# Designing a minibinder against a crab C-type lectin

This site asks a binder to satisfy two kinds of chemistry at once. It offers nonpolar side chains that can be covered, but among them lie small polar residues and exposed loop backbone, which need hydrogen-bond partners if they are to be shielded from water. The target is a C-type lectin from a crab (Eubrachyura), and the binder is an 89-residue miniprotein. All structures and binding effects described here come from computation, and none has been checked by experiment.

Target sequence: MRGIAALAVASVAVGLASGQTRACQNGFVEVGGECLAFLASYGTWDNQLQSCTMVGGSLAKVTGDLHNAVYQHIIDSELTDKCFWIGGSDRLVEGQWKWENDQTDIPLGGPHWDPCEPEPEGGSSENYLAICPSMYYYKDYPGSSLHYAICQIF

Starting binder: QSLDNRPGIKPTPKLKEIAKIQLEPIPILEREYNGEDLSDEEIKLVYDKIDILKKNYSEEDVLEAAQALVILGYNVFVAQTIMALYLAQ

Predicted complex (target, then binder):
Amino acid sequence: MRGIAALAVASVAVGLASGQTRACQNGFVEVGGECLAFLASYGTWDNQLQSCTMVGGSLAKVTGDLHNAVYQHIIDSELTDKCFWIGGSDRLVEGQWKWENDQTDIPLGGPHWDPCEPEPEGGSSENYLAICPSMYYYKDYPGSSLHYAICQIF
Amino acid sequence: QSLDNRPGIKPTPKLKEIAKIQLEPIPILEREYNGEDLSDEEIKLVYDKIDILKKNYSEEDVLEAAQALVILGYNVFVAQTIMALYLAQ
């Protein structure tokens, strides 16, 4: 390995995450009272979590009234051709879905989960949540899937 | 993707200047990230640009520009490499 990237990657931790912004930080927009960034990168769930962390947040907790606000923002911003990783996973305990930022539970069933698919199958390979066209319900995917992402400053 | 065209980014002239400096080493570092060896000339270019950042801009400003580039879709690991090189100089 030539020395630049390998050495540098090992030495940097992004430790400047801030949870105190009332006005959204540069790169974030106000959606439903929250500060969100819609990343232009396309990547795995882990890579997108890393990107959200680097920019001072985490993958978004798209729940409650925020889910509808995010849906409307995607339509209004003409982002409807894109899938977005969000911060839900059941990677720690299969079948127990939690938000990455605070480990709170994600209830199964409506209104957030796609009514036309079985509830998350509980398969060990589909442990992460994204929202995708056209209705932007929660759906589970393998972490290796490549999607855009929504970051949130909490 | 452009700093001028991204909702939620309000690029000051300083932010644009720093991002422009960072954009030169980024494709070189992406090639190294993908497993390619770098020439001595490419290594020198990277370090020369980091030196310009170190001499002219604060860590906070350099970080802000790197974060904006990640939001615009640039590789996060390359952005972290730029920050690590800045801090090590």
């Amino acid at each position: 390995m030539r020395g630049i990237a390998a050495l540098a990657v090992a030495s940097v931790a992004v430790g400047l995450a801030s949870g105190q912004t009332r006005a959204c930080q540069n790169g974030f927009v106000e959606v439903g009272g929250e500060c969100l960034a819609f990343l232009a990168s396309y990547g795995t769930w882990d890579n997108q979590l890393q990107s959200c962390t680097m920019v001072g947040g985490s993958l978004a907790k798209v729940t409650g009234d925020l889910h509808n606000a995010v849906y409307q923002h995607i339509i209004d911003s003409e982002l409807t051709d894109k899938c977005f990783w969000i911060g839900g996973s059941d990677r720690l305990v299969e079948g127990q879905w939690k938000w990455e930022n605070d480990q709170t539970d994600i209830p199964l069933g409506g209104p957030h989960w796609d009514p036309c698919e079985p509830e998350p199958e509980g398969g060990s390979s589909e442990n992460y949540l994204a929202i995708c066209p056209s209705m932007y319900y929660y759906k589970d995917y393998p972490g290796s899937s490549l999607h855009y992402a929504i970051c949130q400053i909490f | 993707q452009s700093l001028d065209n991204r909702p939620g980014i309000k690029p000051t002239p300083k932010l644009k200047e720093i991002a422009k400096i960072q954009l030169e080493p980024i494709p070189i570092l992406e090639r190294e990230y993908n497993g390619e060896d770098l020439s001595d000339e490419e290594i020198k270019l990277v370090y020369d640009k980091i030196d310009i950042l170190k001499k002219n801009y604060s860590e906070e400003d350099v970080l802000e520009a790197a974060q904006a580039l990640v939001i615009l879709g640039y590789n996060v690991f390359v952005a972290q490499t730029i920050m690590a090189l800045y801090l090590a100089q």

In the starting model, the binder's N-terminal loop runs along target N26, G27 and F38. Its first two helices meet the target's N-terminal helix around I4, while the third and fourth cover the helix bearing target Q50, S51, M54 and V55. Each trial is compared with the reference, meaning the best design so far, and mutations always refer to binder residues.

## The rim of the interface

Trial 1 makes G73Y, and the modelled interaction gets much weaker. G73 lies in the loop between the binder's third and fourth helices, just grazing target A40 and S41. With tyrosine there, the binder can no longer be placed reliably on the target. The turn may need a backbone shape that only glycine adopts easily, or it may lack room for a ring.

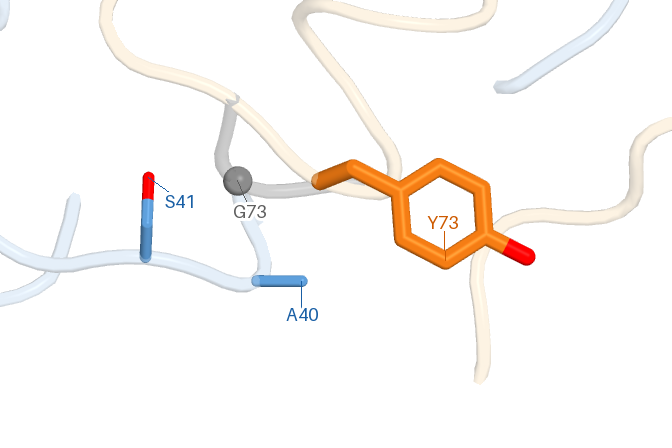
G73Y beside target A40 and S41, with the old residue in gray, the new one in orange and the target's residues in blue. In every panel, a dashed line is a polar contact in that particular model; the text counts only contacts that most of the models share.

Trial 2, E32M, is predicted to be neutral. From the first helix, E32 rests against target I4 and A5 and hydrogen-bonds to their backbone. Methionine gives up those bonds and keeps only the contact with I4. A carboxylate suits the free amides at the start of a helix, but it is costly to strip of water, which may explain the even exchange.

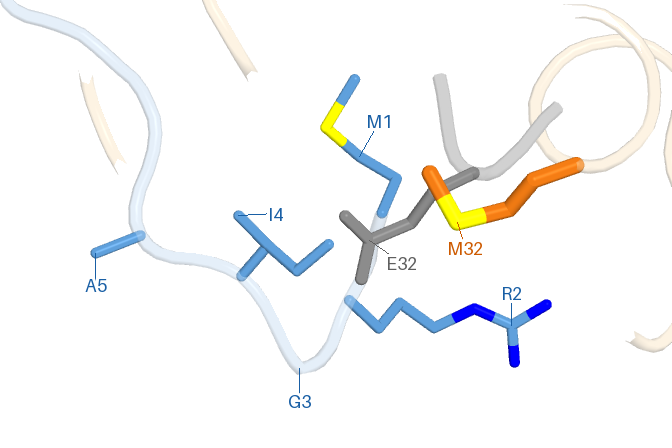
E32M near target M1, R2, G3, I4 and A5.

In trial 3, A68N is expected to hurt. A68, in the third helix, has no lasting contact with the target, and asparagine only brushes target N26. It probably brings a polar group to the interface without finding it a partner, and it also favors a helix less than alanine does.

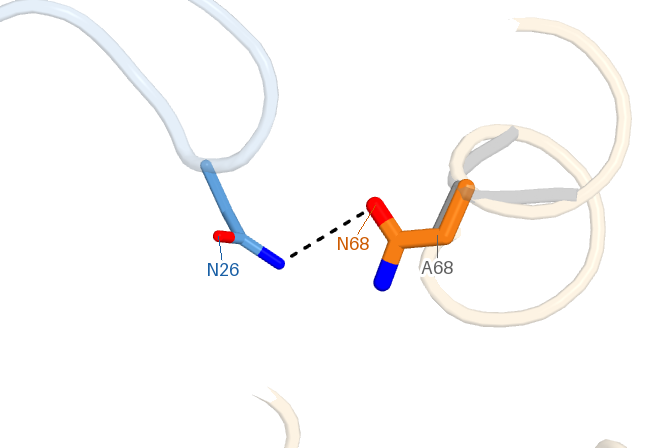
A68N next to target N26.

Trial 4 combines L38Q/A66V and leaves predicted affinity about unchanged. The loop residue L38 loses its faint contact with target R2 and I4, while position 66 in the third helix stays at the fringe of target M54. The binder shifts, and its Q67 and V70 stop packing against M54. Either these contacts matter little or the two mutations offset each other.

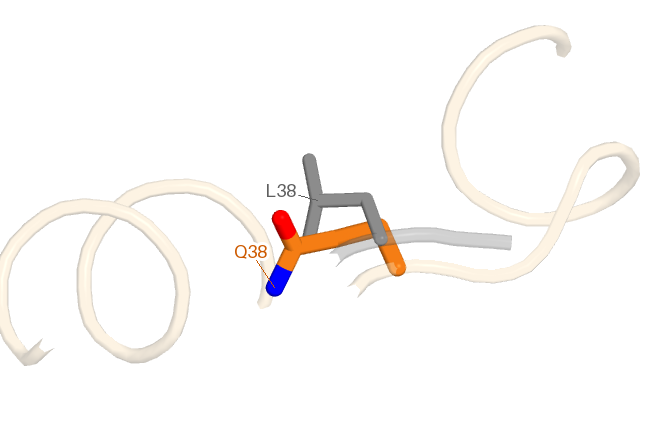
L38Q, with the old binder superimposed on the new pose and no target residue near enough to draw.

Trial 5 tests R6I, which is predicted to be harmless. R6, in the N-terminal loop, hydrogen-bonds to the backbone of target F38, whereas isoleucine merely skims target N26 and G27. Binder G8 and K10 also lose their backbone hydrogen bonds to G27 and N26, while binder T81 gains a contact with target L7. The loop's original bonding pattern appears to be dispensable.

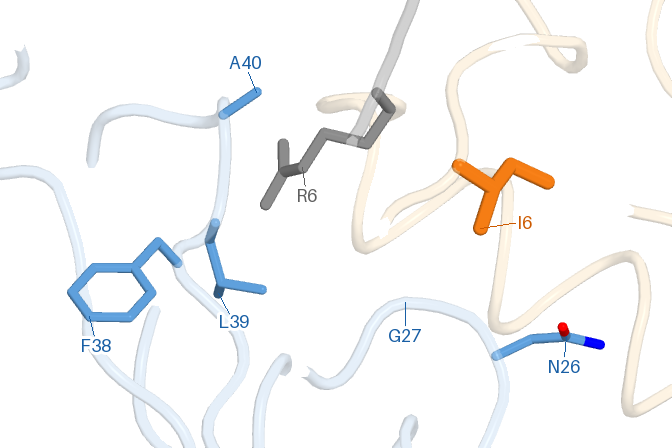
R6I with target N26, G27, F38, L39 and A40.

## The third helix and its surroundings

With L63Y/T81W in trial 6, predicted affinity decreases sharply. L63 of the third helix is only marginally in contact with target M54, and tyrosine both packs against that residue and hydrogen-bonds to its backbone. In the fourth helix, T81 lightly touches target I4, A5 and A8, but tryptophan finds no steady contact. The contacts do not explain so large a loss. A bulky ring may strain the binder, though neither mutation is tested alone.

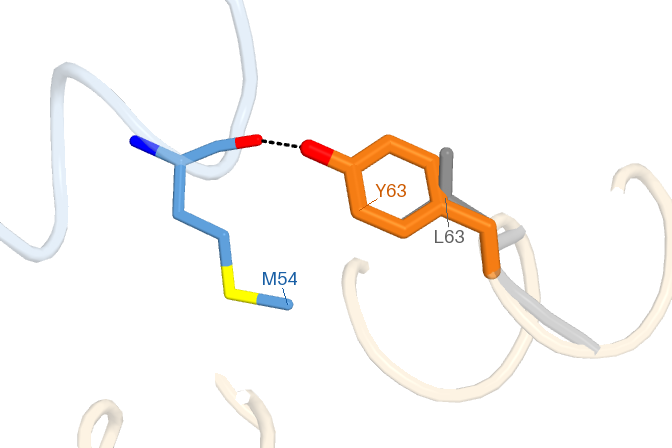
L63Y beside target M54, with the old binder superimposed on the new pose.

Trial 7, I71A, is predicted to be strongly deleterious. I71 reaches from the third helix into a largely nonpolar patch formed by target G27, F28, L39 and V55, and its backbone hydrogen-bonds to that of target A40. The alanine variant has no dependable binding pose. Alanine could still make the backbone bond, so the loss most likely reflects the missing branched side chain that fills the patch.

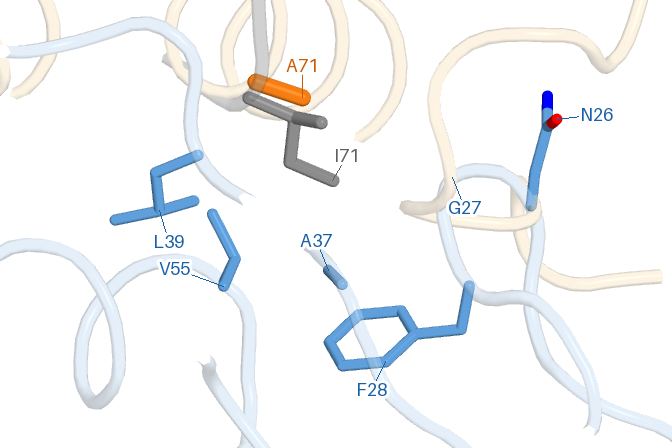
I71A, superimposed on the reference pose, among target N26, G27, F28, A37, L39 and V55.

Trial 8 makes V70G next door, and the modelled interaction becomes far weaker. V70 sits against S51, M54 and V55 on the target's helix, and with glycine the binder's position becomes uncertain. Glycine leaves that surface uncovered and tends to loosen a helix, so the interface and the binder's own fold may both suffer.

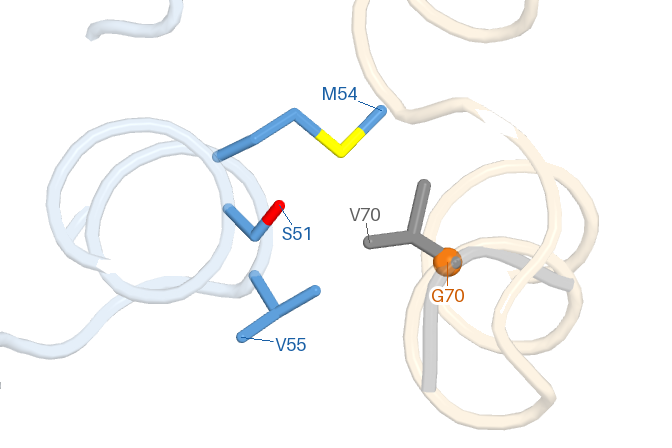
V70G, superimposed on the reference pose, facing target S51, M54 and V55.

In trial 9, D37N makes no appreciable difference to predicted binding. D37, in the loop after the first helix, is just within reach of target R2, and asparagine has no persistent contact. Opposite charges this loosely paired and exposed to water probably contribute little.

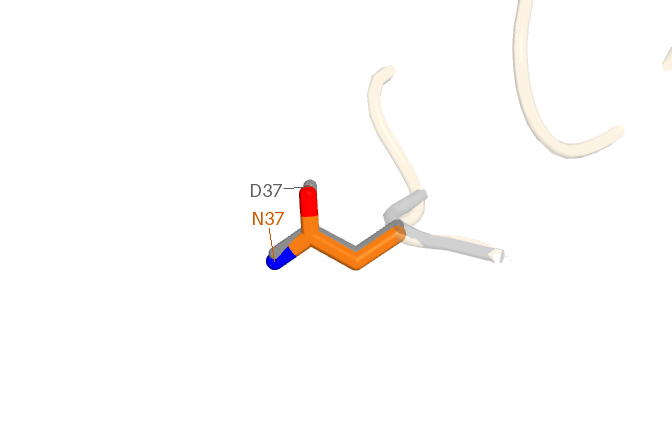
D37N, with the old binder superimposed on the new pose and no target residue close enough to show.

Trial 10 pairs I9T/Q67R, and predicted affinity decreases. In the third helix, Q67 packs against target M54 and V55 and hydrogen-bonds to the M54 backbone, all of which arginine preserves. In the N-terminal loop, position 9 trades packing on target G27 for a hydrogen bond to the backbone of target C24. Binder R6 moves from target F38 to N26, and binder G8 and K10 lose their backbone bonds.

The loop rearrangement is a possible cause, but R6I loses the same three bonds without penalty. The cost could also come from the lost isoleucine contact or from the added charge at 67, and this trial cannot separate them.

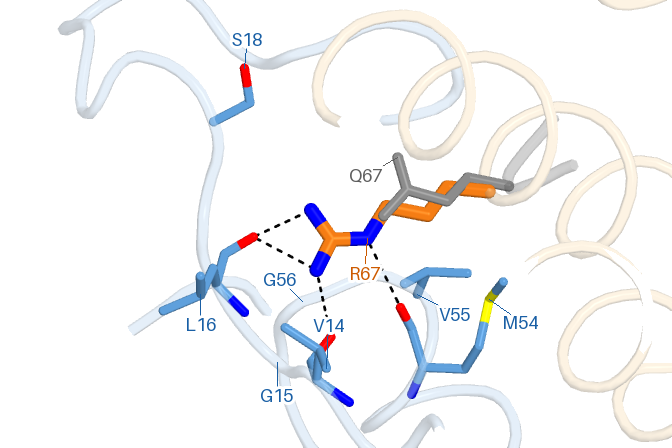
Q67R with target V14, G15, L16, S18, M54, V55 and G56.

Trial 11 introduces Q67F alone and is predicted to be harmful. The ring packs against target F28, A37 and V55 but cannot bond to the M54 backbone. Binder V70 loses its packing on target S51 and V55, and binder I71 loses target F28. New outlying contacts, from binder K10, E32 and L63 to target N26, G3 and V14 respectively, do not make up the difference. Phenylalanine seems to compete for the surface that V70 and I71 already use.

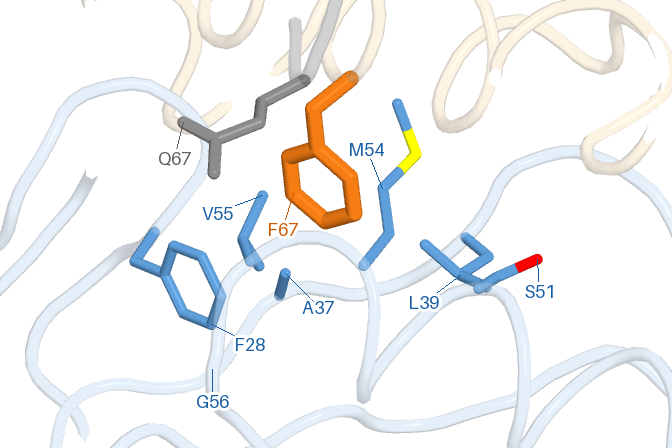
Q67F among target F28, A37, L39, S51, M54, V55 and G56.

Trial 12, A66V/A79M, is predicted to be beneficial, and both mutations enter the reference. Position 66 remains at the edge of target M54, while position 79, in the fourth helix, goes from grazing M54 to having no steady target contact. Binder Q67 and V70 lose their packing on M54, as in the other trial containing A66V. These contacts do not account for the gain. The larger side chains may improve packing within the binder, but neither can be credited individually.

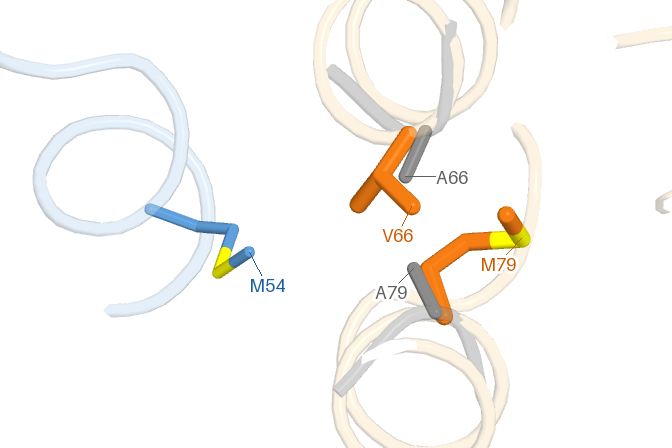
A66V/A79M near target M54.

## Along the target's loops

Trial 13 makes A68L, and the modelled interaction gets stronger, so leucine is carried forward. Where alanine makes no lasting contact, leucine packs against target N26. The earlier asparagine is similar in size yet unfavorable, which suggests that this position benefits from a nonpolar, helix-friendly side chain even though its neighbor on the target is polar.

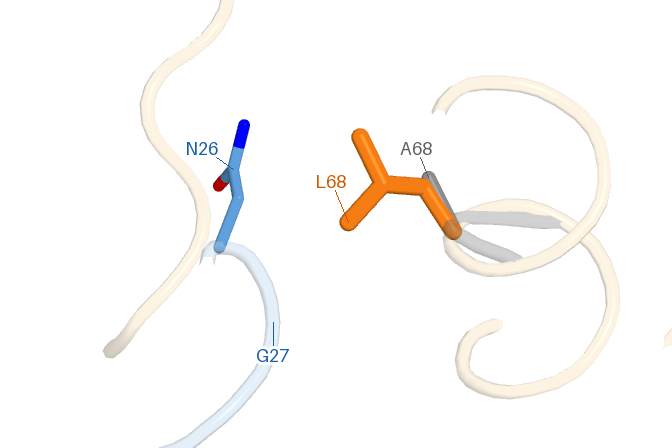
A68L beside target N26 and G27, with the old binder superimposed on the new pose.

In trial 14, R6Y increases predicted affinity and joins the reference. Like arginine, tyrosine hydrogen-bonds to the backbone of target F38, and it also packs against target A40. Nearby, the backbone of binder G73 gains a hydrogen bond to target S41. Since isoleucine is neutral here in the starting design, the benefit plausibly comes from a ring that offers both a packing surface and a polar tip.

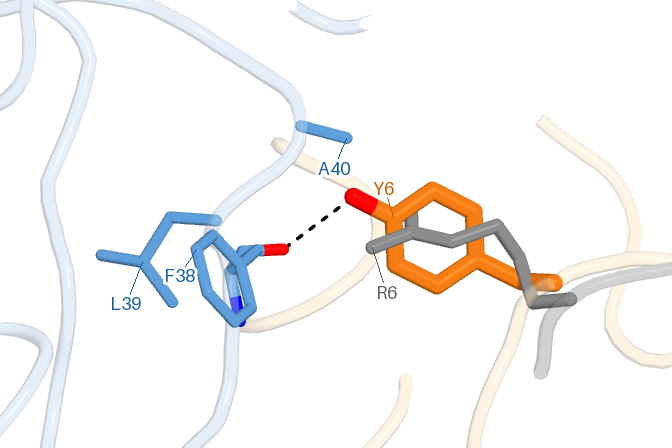
R6Y with target F38, L39 and A40.

## The fourth helix

Trial 15, M83L, is expected neither to help nor to hurt, and the reference keeps methionine. Both side chains make only glancing contact with target M54, so this exchange of similar nonpolar residues alters little at the interface.

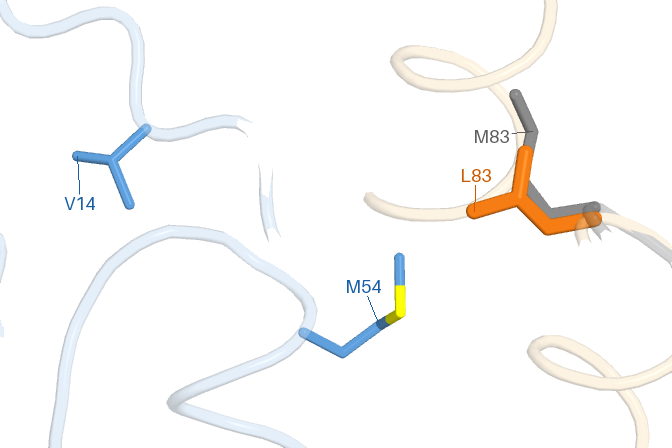
M83L near target V14 and M54.

## What this target wants from a binder

The best design carries R6Y/A66V/A68L/A79M. Its predicted binding is far stronger than that of the starting binder, and its interface is modelled with confidence.

Final binder: QSLDNYPGIKPTPKLKEIAKIQLEPIPILEREYNGEDLSDEEIKLVYDKIDILKKNYSEEDVLEAVQLLVILGYNVFVMQTIMALYLAQ

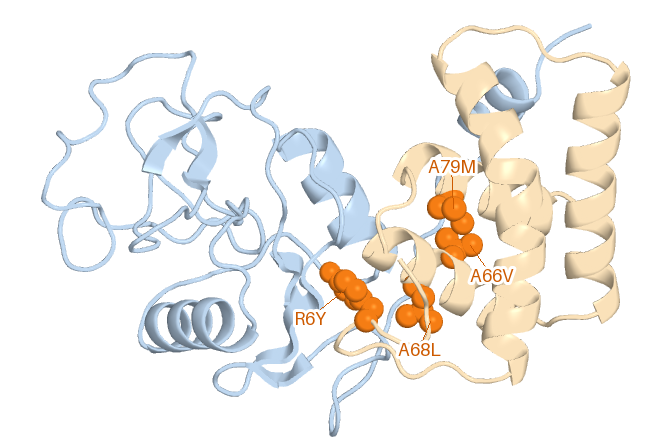
The whole final complex, with the target in pale blue, the binder in pale orange and the side chains that differ from the start as orange spheres.

The predictions favor a core of branched nonpolar side chains, with binder V70 against target S51 and V55, and binder I71 in the patch around target F28 and L39. Beside them, they favor glycine at 73 and glutamine at 67, which bonds to the target backbone without crowding the core. Around this center they prefer leucine at 68 over target N26, tyrosine at 6 reaching target F38 and A40, and the V66/M79 pair.

In the final model, binder V76, F77 and Q80 also cover the target helix around Q50, and L29, L38, I43, V46, Y47 and L85 surround target I4. Of these, only L38 is varied, so their individual importance is unknown. Positions 32, 37 and 83 tolerate the substitutions tried.

The predictions argue against trimming 70 or 71, placing an aromatic ring at 67 or 73, or using asparagine at 68, and against the combinations L63Y/T81W and I9T/Q67R. Added contacts appear to help when they leave V70 and I71 seated on the target.